# Mutating a nanobody against a TonB C-terminal domain

The target, a TonB C-terminal domain-containing protein from an Acidobacteriota bacterium: MGDSLFRFAELGEEPLPGELTAPVAVEKVDPAYPPDLIRNGVEGVVMLYAVIHSDGTVGDVRILRGIQDRLDQNARRALEQWRFHPARKNGAPVDLEAVVRIPFKARRLPF

The starting nanobody: DVQLQASGGGSVQAGGSLRLSCVASQNPDSFILMGWYRQVPGSQRERVALIYENTATYAGSVEGRFTISRDNAKNSIYLQMNNLKPEDSAVYYCRALLNRAYWGQGTQVTVSS

Predicted structure:
């Protein structure tokens, strides 16, 4: 599974020169996927806005595009527990706005 | 290079309406995310509204009163602000995210009792 982050922004009033190194997820909590939704084939990708702080914690999580309320809230709750090696600019950790995608795939048992 | 020009601020009485405009130097659909932020002196900028594809999200304090929209033909996004309250007074900034964040100049909104 590739990088869950696909967009980055530096928090602040002015951009800083230099190279920006992407944050790397080091702890990912799986969102709960209710069995009734799996059984009914409710699936998709939840797109979230978040701030990845310089200390590696995640805050300010908002749903940008959801699937349905229960999955959306489960994705948010999971992302709030994720931890990162933070983004770095010129070697120093920085806060970064990110768009995160969390997929839900309803894998029905074969047979 | 990306340039953003915000306008439409002004003074209104509580209960009034204002519409902020942000003109971008390129099609808004080419950005990953656009939005409006605001800042009261002495505080951090806070997110007011974001638009991602066809979905908008709002800060709780403005939900139901503010509407973000996009007009690709005019390279613009808007913030319609209804039922304004004194606590909505702030400098409002347009923001766009592509390979990095871009900010517009601020436009002052002042809501008097």
């Amino acid at each position: 599974m590739g990088d869950s982050l696909f967009r980055f922004a530096e928090l602040g009033e002015e951009p800083l020169p230099g190279e920006l190194t992407a944050p790397v997820a080091v702890e990912k909590v799986d969102p709960a996927y209710p069995p009734d939704l799996i059984r009914n084939g409710v699936e998709g990708v939840v797109m979230l806005y978040a701030v990845i702080h310089s200390d590696g914690t995640v805050g300010d999580v908002r749903i940008l595009r959801g699937i349905q309320d229960r999955l959306d809230q489960n994705a948010r709750r999971a992302l709030e527990q994720w931890r990162f090696h933070p983004a770095r600019k010129n070697g120093a950790p920085v806060d970064l706005e990110a768009v995160v995608r969390i997929p839900f795939k309803a894998r029905r048992l074969p047979f | 290079d990306v340039q953003l020009q915000a306008s439409g601020g002004g003074s209104v009485q509580a209960g009034g309406s204002l519409r902020l405009s942000c003109v971008a130097s390129q099609n808004p659909d080419s950005f990953i995310l656009m939005g409006w932020y605001r800042q009261v002196p002495g505080s951090q900028r806070e997110r007011v509204a974001l638009i991602y594809e066809n979905t908008a999200t709002y800060a709780g304090s403005v939900e139901g009163r503010f509407t973000i929209s996009r007009d690709n033909a005019k390279n613009s996004i808007y913030l319609q602000m209804n039922n304004l309250k004194p606590e909505d007074s702030a400098v409002y900034y347009c923001r766009a995210l592509l390979n990095r964040a871009y900010w517009g100049q601020g436009t002052q909104v002042t809501v008097s009792s």

The site lay mostly on the target's strands, where Phe6, Ala9, Met47, Tyr49, Leu64 and Val99 offered nonpolar surface. Around them sat the target's basic Arg7, Arg62 and Arg65 and acidic Glu10, Glu13, Asp60 and Glu97. Residues are numbered sequentially along each chain, not by an antibody scheme.

All structures here were computed, so every effect on binding is a prediction rather than a measurement. Each variant was built on and compared with the parent, the best design up to that point.

## p.Leu33Asn, p.Arg95Leu and p.Ala101Lys

The nanobody's Leu33, in CDR1, rested against target Leu64. In CDR3, Arg95 formed a salt bridge with target Glu97 and a hydrogen bond to the target's Glu10 backbone, while Ala101 touched target Ala9. Mutating all three decreased predicted affinity. No reliable binding geometry emerged, though removing both a hydrophobic contact and a charge pair could explain the loss.

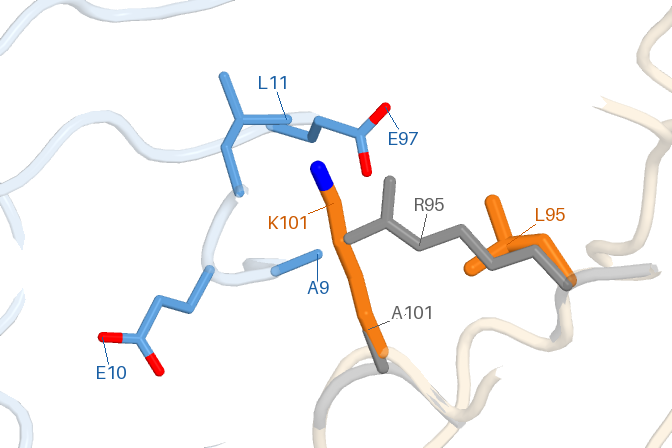
p.Ala101Lys and p.Arg95Leu laid onto the parent's pose near target Ala9, Glu10 and Glu97, with old side chains gray, new ones orange and target residues blue. The close-ups each come from a single predicted structure, whose polar contacts are dashed; the description keeps to bonds found in a majority of the models.

## p.Leu33Phe, p.Tyr52Lys and p.Arg95Tyr

Aromatic rings replaced Leu33 and Arg95, and lysine replaced CDR2's Tyr52, which lay against target Met47 and Leu64. The modelled interaction got weaker, and the nanobody's placement was uncertain. Lysine may suit that greasy patch poorly, but its effect could not be separated from the others.

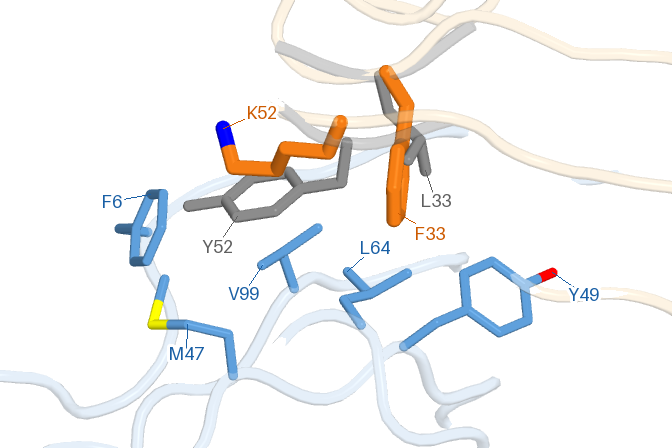
p.Leu33Phe and p.Tyr52Lys laid onto the parent's pose near target Met47, Tyr49 and Leu64.

## p.Leu33His

Here the only change was to Leu33, the CDR1 neighbour of target Leu64. Predicted affinity decreased. The new contacts could not be trusted, but a flat, polar histidine plausibly fits this nonpolar surface less well than leucine.

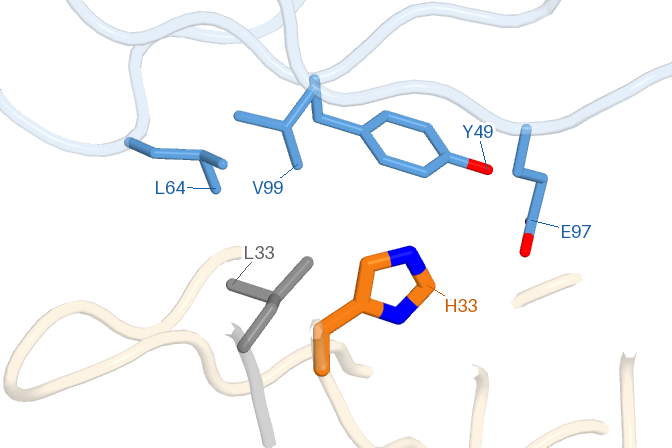
p.Leu33His with target Tyr49, Leu64, Glu97 and Val99.

## p.Leu33Val and p.Leu97Pro

This variant shortened Leu33, beside target Leu64, and put proline in place of CDR3's Leu97, which touched target Ala9. The result was a weaker modelled interaction with no dependable pose. Valine may have fallen short of its partner, or proline may have distorted the loop.

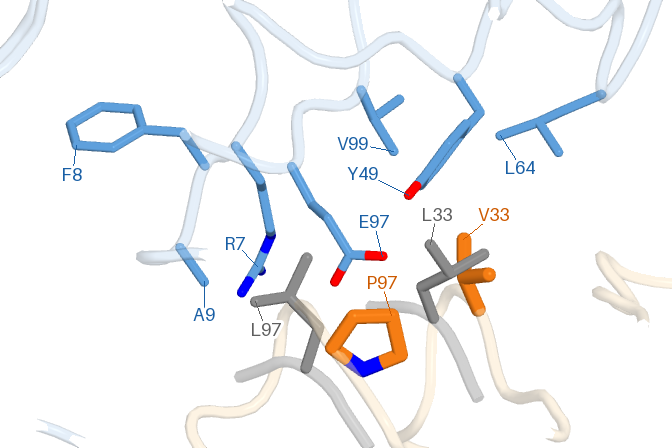
p.Leu97Pro and p.Leu33Val with target Ala9, Tyr49 and Leu64.

## p.Thr55Val, p.Leu98Phe and p.Ala101Ser

Thr55 in CDR2 leaned on target Leu64 and hydrogen-bonded to its backbone. In CDR3, Leu98 grazed target Arg7 and Ala101 met target Ala9. With these three mutated, predicted affinity decreased and the docking was unresolved. Valine resembles threonine but lacks its hydroxyl, so a lost hydrogen bond is one possible cause.

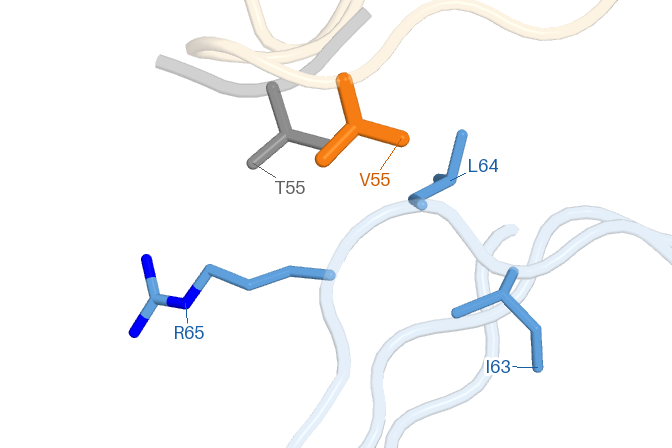
p.Thr55Val with target Ile63, Leu64 and Arg65.

## p.Leu97Val

The nanobody's Leu97, in contact with target Ala9, was trimmed by one carbon. The modelled interaction got weaker, leaving no clear binding arrangement. A shorter side chain that branches next to the backbone may have struggled to reach the target's strand.

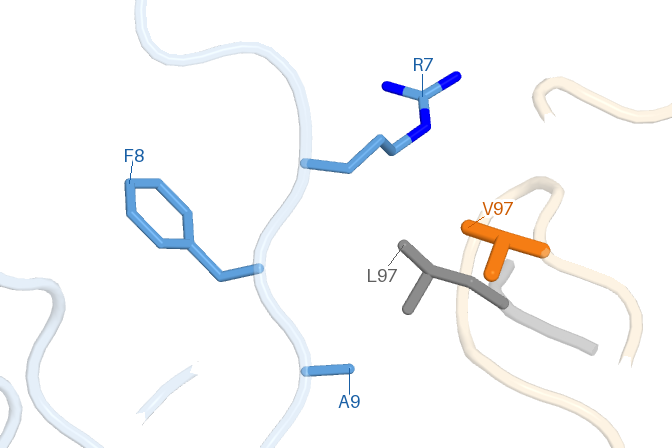
p.Leu97Val with target Arg7, Phe8 and Ala9.

## p.Tyr52Phe and p.Leu97Met

Tyr52, against target Met47 and Leu64, lost its hydroxyl, while Leu97, against target Ala9, became a longer, unbranched methionine. Predicted affinity increased, and this variant became the parent.

Phe52 kept both contacts and added target Arg65. Met97 only brushed target Arg7, Ala9, Glu97 and Val99. A fully nonpolar ring may suit the hydrophobic patch, and methionine may adapt to an uneven surface, but neither mutation was tested alone.

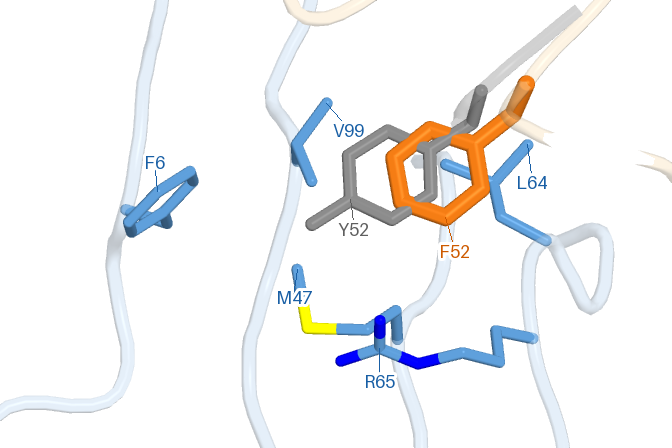
p.Tyr52Phe with target Met47, Leu64 and Arg65.

## p.Leu33Ile and p.Leu50Arg

Two nanobody leucines changed: Leu33 by target Leu64, and CDR2's Leu50, which sat against target Tyr49. The modelled interaction got much weaker, and no convincing pose was found. Arginine would bring positive charge near target Arg62, although isoleucine's different branching could also have disturbed the fit.

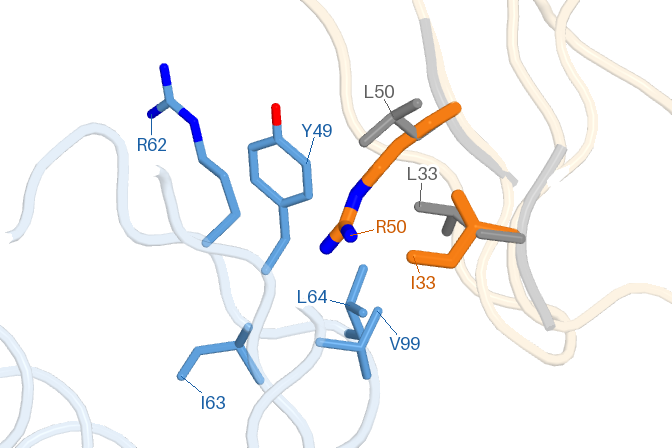
p.Leu33Ile and p.Leu50Arg laid onto the parent's pose near target Tyr49, Arg62 and Leu64.

## p.Leu50Ile and p.Glu53Phe

Leu50, on target Tyr49, was exchanged for its isomer, and CDR2's Glu53, salt-bridged to target Arg65, became aromatic. Predicted affinity decreased. The geometry was too uncertain to interpret, but phenylalanine cannot supply glutamate's negative charge, which may account for part of the loss.

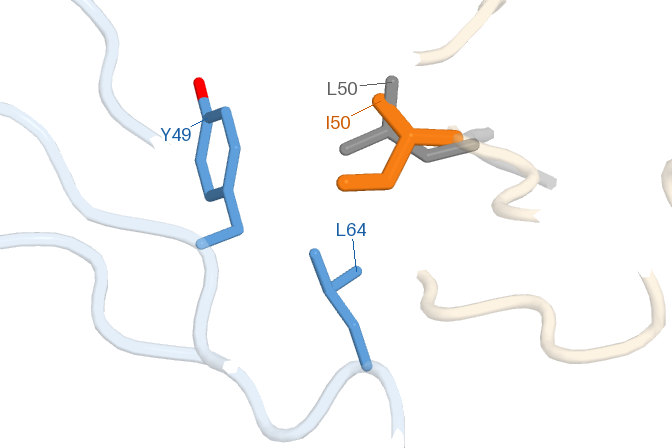
p.Leu50Ile with target Tyr49 and Leu64.

## p.Ser30Asp, p.Ile32Val and p.Thr55Asn

In CDR1, Ser30 had no lasting contact with the target, and Ile32 lay against target Arg7. CDR2's Thr55 touched target Leu64 and bonded to its backbone. Together, these mutations made the modelled interaction much stronger, and all three were carried forward.

Val32 met target Phe6 as well as Arg7, and the nanobody's Met97 settled against Arg7 too. Asn55 kept the backbone hydrogen bond but gave up the packing, while Asp30 found no steady partner. The smaller valine may have let CDR1 sit closer, though no single mutation can take the credit.

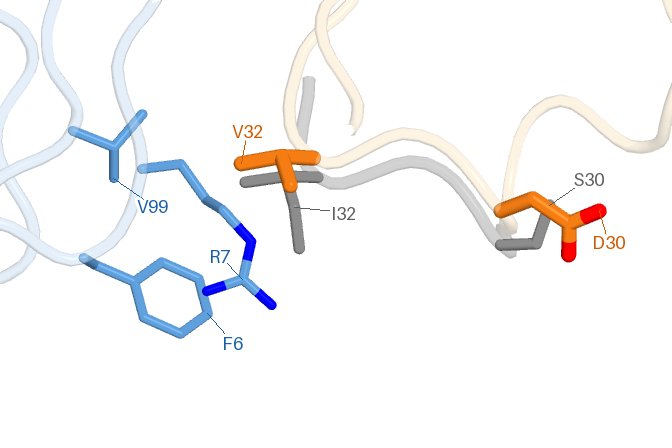
p.Ile32Val and p.Ser30Asp with target Phe6, Arg7 and Val99.

## p.Thr57Asp

Thr57 in CDR2 only skimmed target Arg62 and Leu64. With aspartate there, predicted affinity increased, giving a new parent. Asp57 lay against Arg62 and formed a salt bridge with it, the likely source of the gain. Its charge may also have eased repulsion between that target arginine and the nanobody's nearby Arg47.

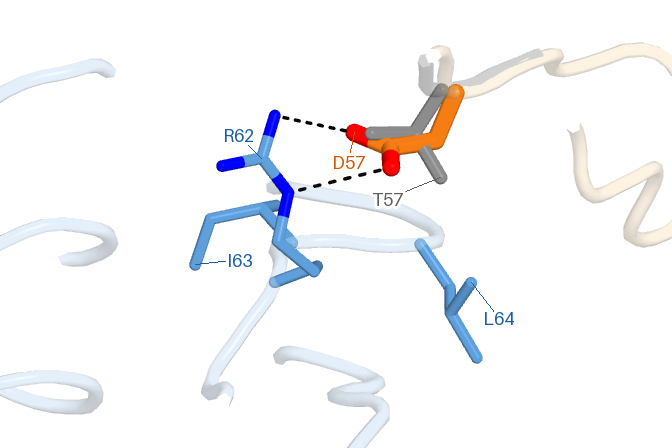
p.Thr57Asp with target Arg62, Ile63 and Leu64.

## p.Asp57Trp

Next, tryptophan replaced Asp57, the salt-bridge partner of target Arg62. Predicted affinity decreased sharply.

Trp57 touched target Arg62 and Leu64, but the charge pair was gone and the nanobody shifted. Its Arg47 gained a hydrogen bond to target Tyr49 while losing contact with Arg62, and its Val32 and Arg45 left target Phe6 and Glu13, respectively. Bulk seemed a poor substitute for complementary charge.

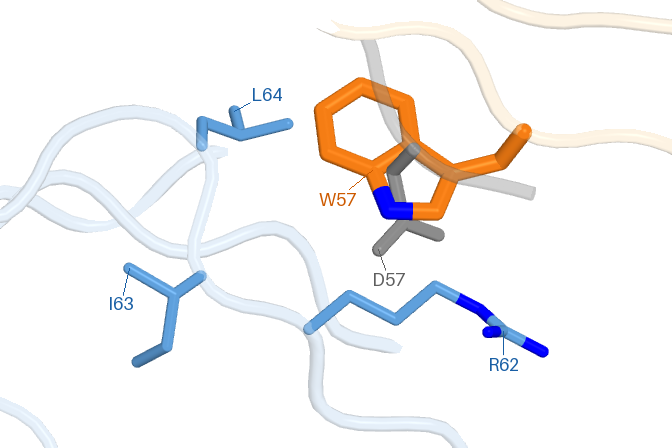
p.Asp57Trp with target Arg62, Ile63 and Leu64.

## p.Leu33Tyr, p.Glu53Ile and p.Tyr58Glu

In this parent, Leu33 touched target Tyr49 and Leu64, Glu53 paired with target Arg65, and CDR2's Tyr58 grazed target Arg62. Replacing them produced a much weaker modelled interaction.

Tyr33 kept both neighbours, but neither Ile53 nor Glu58 held a steady contact. The nanobody moved, its Val32 trading target Phe6, Arg7 and Val99 for Leu64, and its Phe52 reaching target Arg62. The missing salt bridge and the larger ring are both plausible causes.

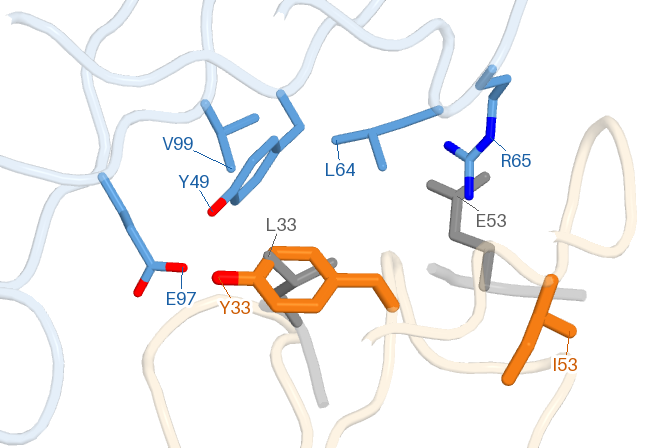
p.Leu33Tyr and p.Glu53Ile with target Tyr49, Leu64 and Arg65.

## p.Glu53Asp, p.Arg95Tyr and p.Ala101Val

This variant shortened Glu53, the partner of target Arg65, and replaced Arg95, which held target Glu97 and the Glu10 backbone. It also enlarged Ala101, now just grazing target Ala9. A large decrease in predicted affinity followed, with no trustworthy pose. Both salt bridges may have suffered, since aspartate has less reach and tyrosine no charge.

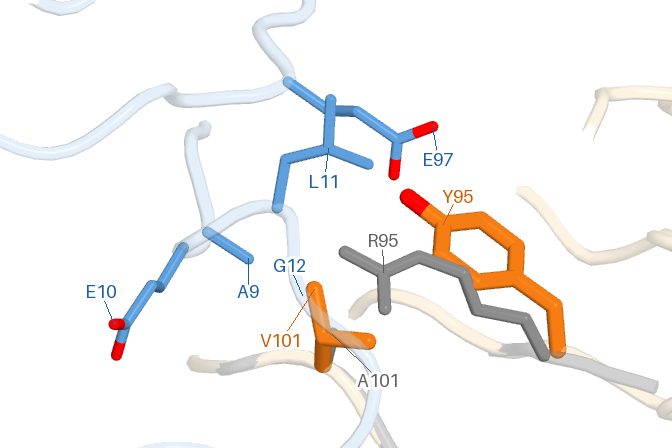
p.Arg95Tyr and p.Ala101Val laid onto the parent's pose near target Ala9, Glu10 and Glu97.

## p.Asn55Tyr, p.Arg95Gly and p.Asn99Gly

Tyrosine replaced Asn55, which bonded to the target's Leu64 backbone. Glycines replaced Arg95, the link to target Glu10 and Glu97, and CDR3's Asn99, which brushed target Phe8. The modelled interaction got far weaker, and the nanobody could not be placed reliably. Besides removing polar side chains, the two glycines may have loosened CDR3.

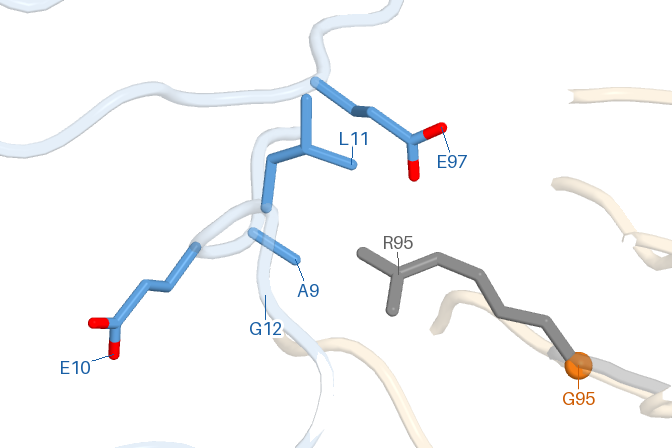
p.Arg95Gly laid onto the parent's pose near target Glu10, Leu11 and Glu97.

## p.Arg95Ile

This time Arg95 changed alone, testing its bonds to target Glu97 and the Glu10 backbone. Predicted affinity decreased steeply.

Ile95 made no lasting target contact, and the pose shifted. The nanobody's Val32 moved from target Phe6, Arg7 and Val99 to Met47 and Leu64, while its Tyr37 met target Leu11. Arginine's length, charge and hydrogen bonding apparently held the nanobody in register, consistent with the losses in every other variant that replaced it.

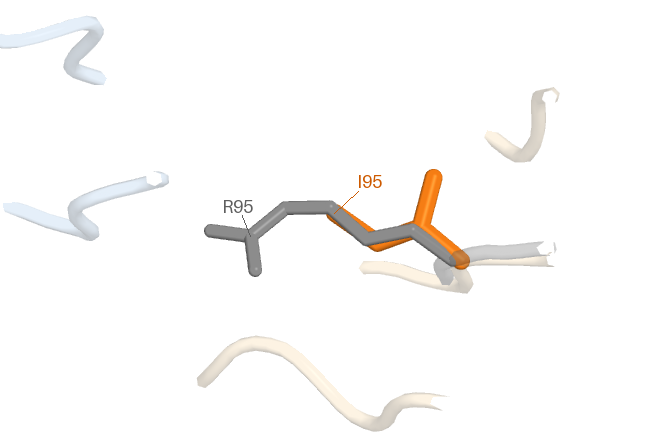
p.Arg95Ile, with the parent laid onto the variant's pose and no target residue close enough to draw.

## p.Tyr58Gln

The nanobody's Tyr58 made only glancing contact with target Arg62. Swapping it for glutamine weakened the modelled interaction. Gln58 grazed the same residue, so the contacts do not explain the difference.

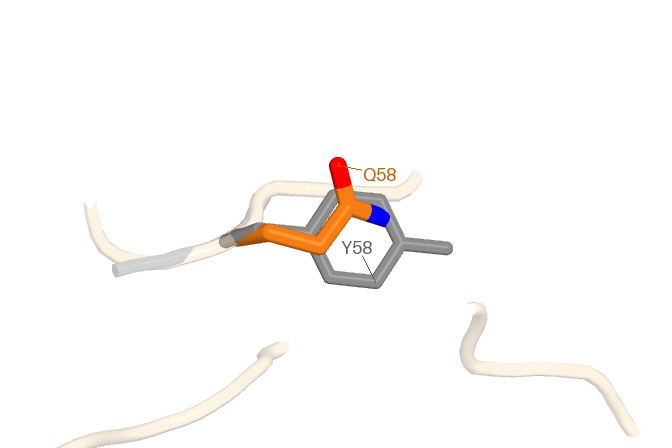
p.Tyr58Gln, with no target residue close enough to draw.

## p.Asn99Arg

CDR3's Asn99, lightly touching target Phe8, became a long, positive arginine. Predicted affinity decreased. Arg99 skimmed target Arg7 and Phe8, and the nanobody's Leu98 backbone gained a hydrogen bond to Arg7, but its Met97 lost target Ala9. That lost packing, or like charges brought together, may have outweighed the new bond.

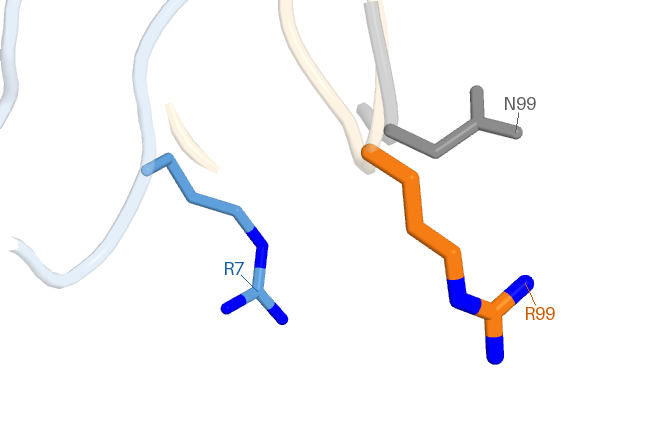
p.Asn99Arg with target Arg7.

## The resulting design

The best design was the p.Thr57Asp variant, which also carried p.Ser30Asp, p.Ile32Val, p.Tyr52Phe, p.Thr55Asn and p.Leu97Met. Its predicted affinity was far higher than the starting nanobody's, and its interface was modelled with moderate confidence.

Its sequence: DVQLQASGGGSVQAGGSLRLSCVASQNPDDFVLMGWYRQVPGSQRERVALIFENNADYAGSVEGRFTISRDNAKNSIYLQMNNLKPEDSAVYYCRAMLNRAYWGQGTQVTVSS

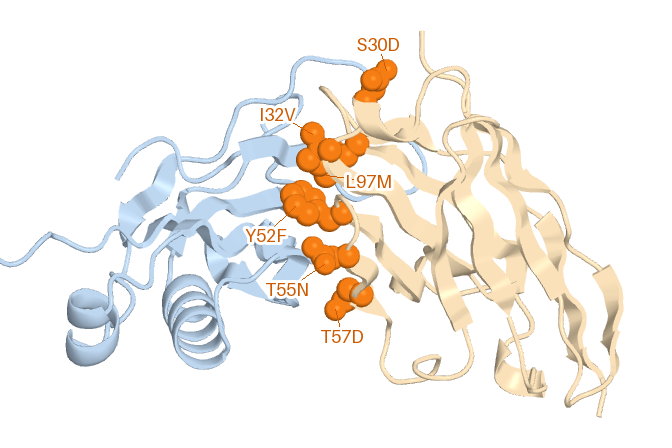
The whole complex, with the target pale blue, the nanobody pale orange and side chains that differ from the start as orange spheres.

## What this target wants from a binder

The predictions favored complementary charges around a nonpolar core. Single mutations gave the clearest support to nanobody Arg95, facing target Glu97 and the Glu10 backbone, and to Asp57, facing target Arg62. Glu53 paired with target Arg65, and every variant replacing it fared worse, though always alongside other mutations.

In the core, the models preferred nanobody Leu33 and Leu50 by target Tyr49, with Leu33 also reaching Leu64, and Phe52 over target Met47 and Leu64. A compact Val32 fitted target Phe6, Arg7 and Val99, and a flexible Met97 lay along target Arg7 to Ala9. Position 55 appeared to want a small polar side chain that could bond to the target's Leu64 backbone. The framework contributed too, with Tyr37 bonding to target Glu97, Arg47 pairing with target Asp60, and Gln39, Arg45 and Trp103 meeting the target's Gly12–Glu13 loop.

On the nanobody, the predictions argued against removing the salt-bridging charges, or placing histidine at 33, valine at 97, tryptophan at 57 or arginine at 99. Even a lightly contacting residue such as Tyr58 was not free to change.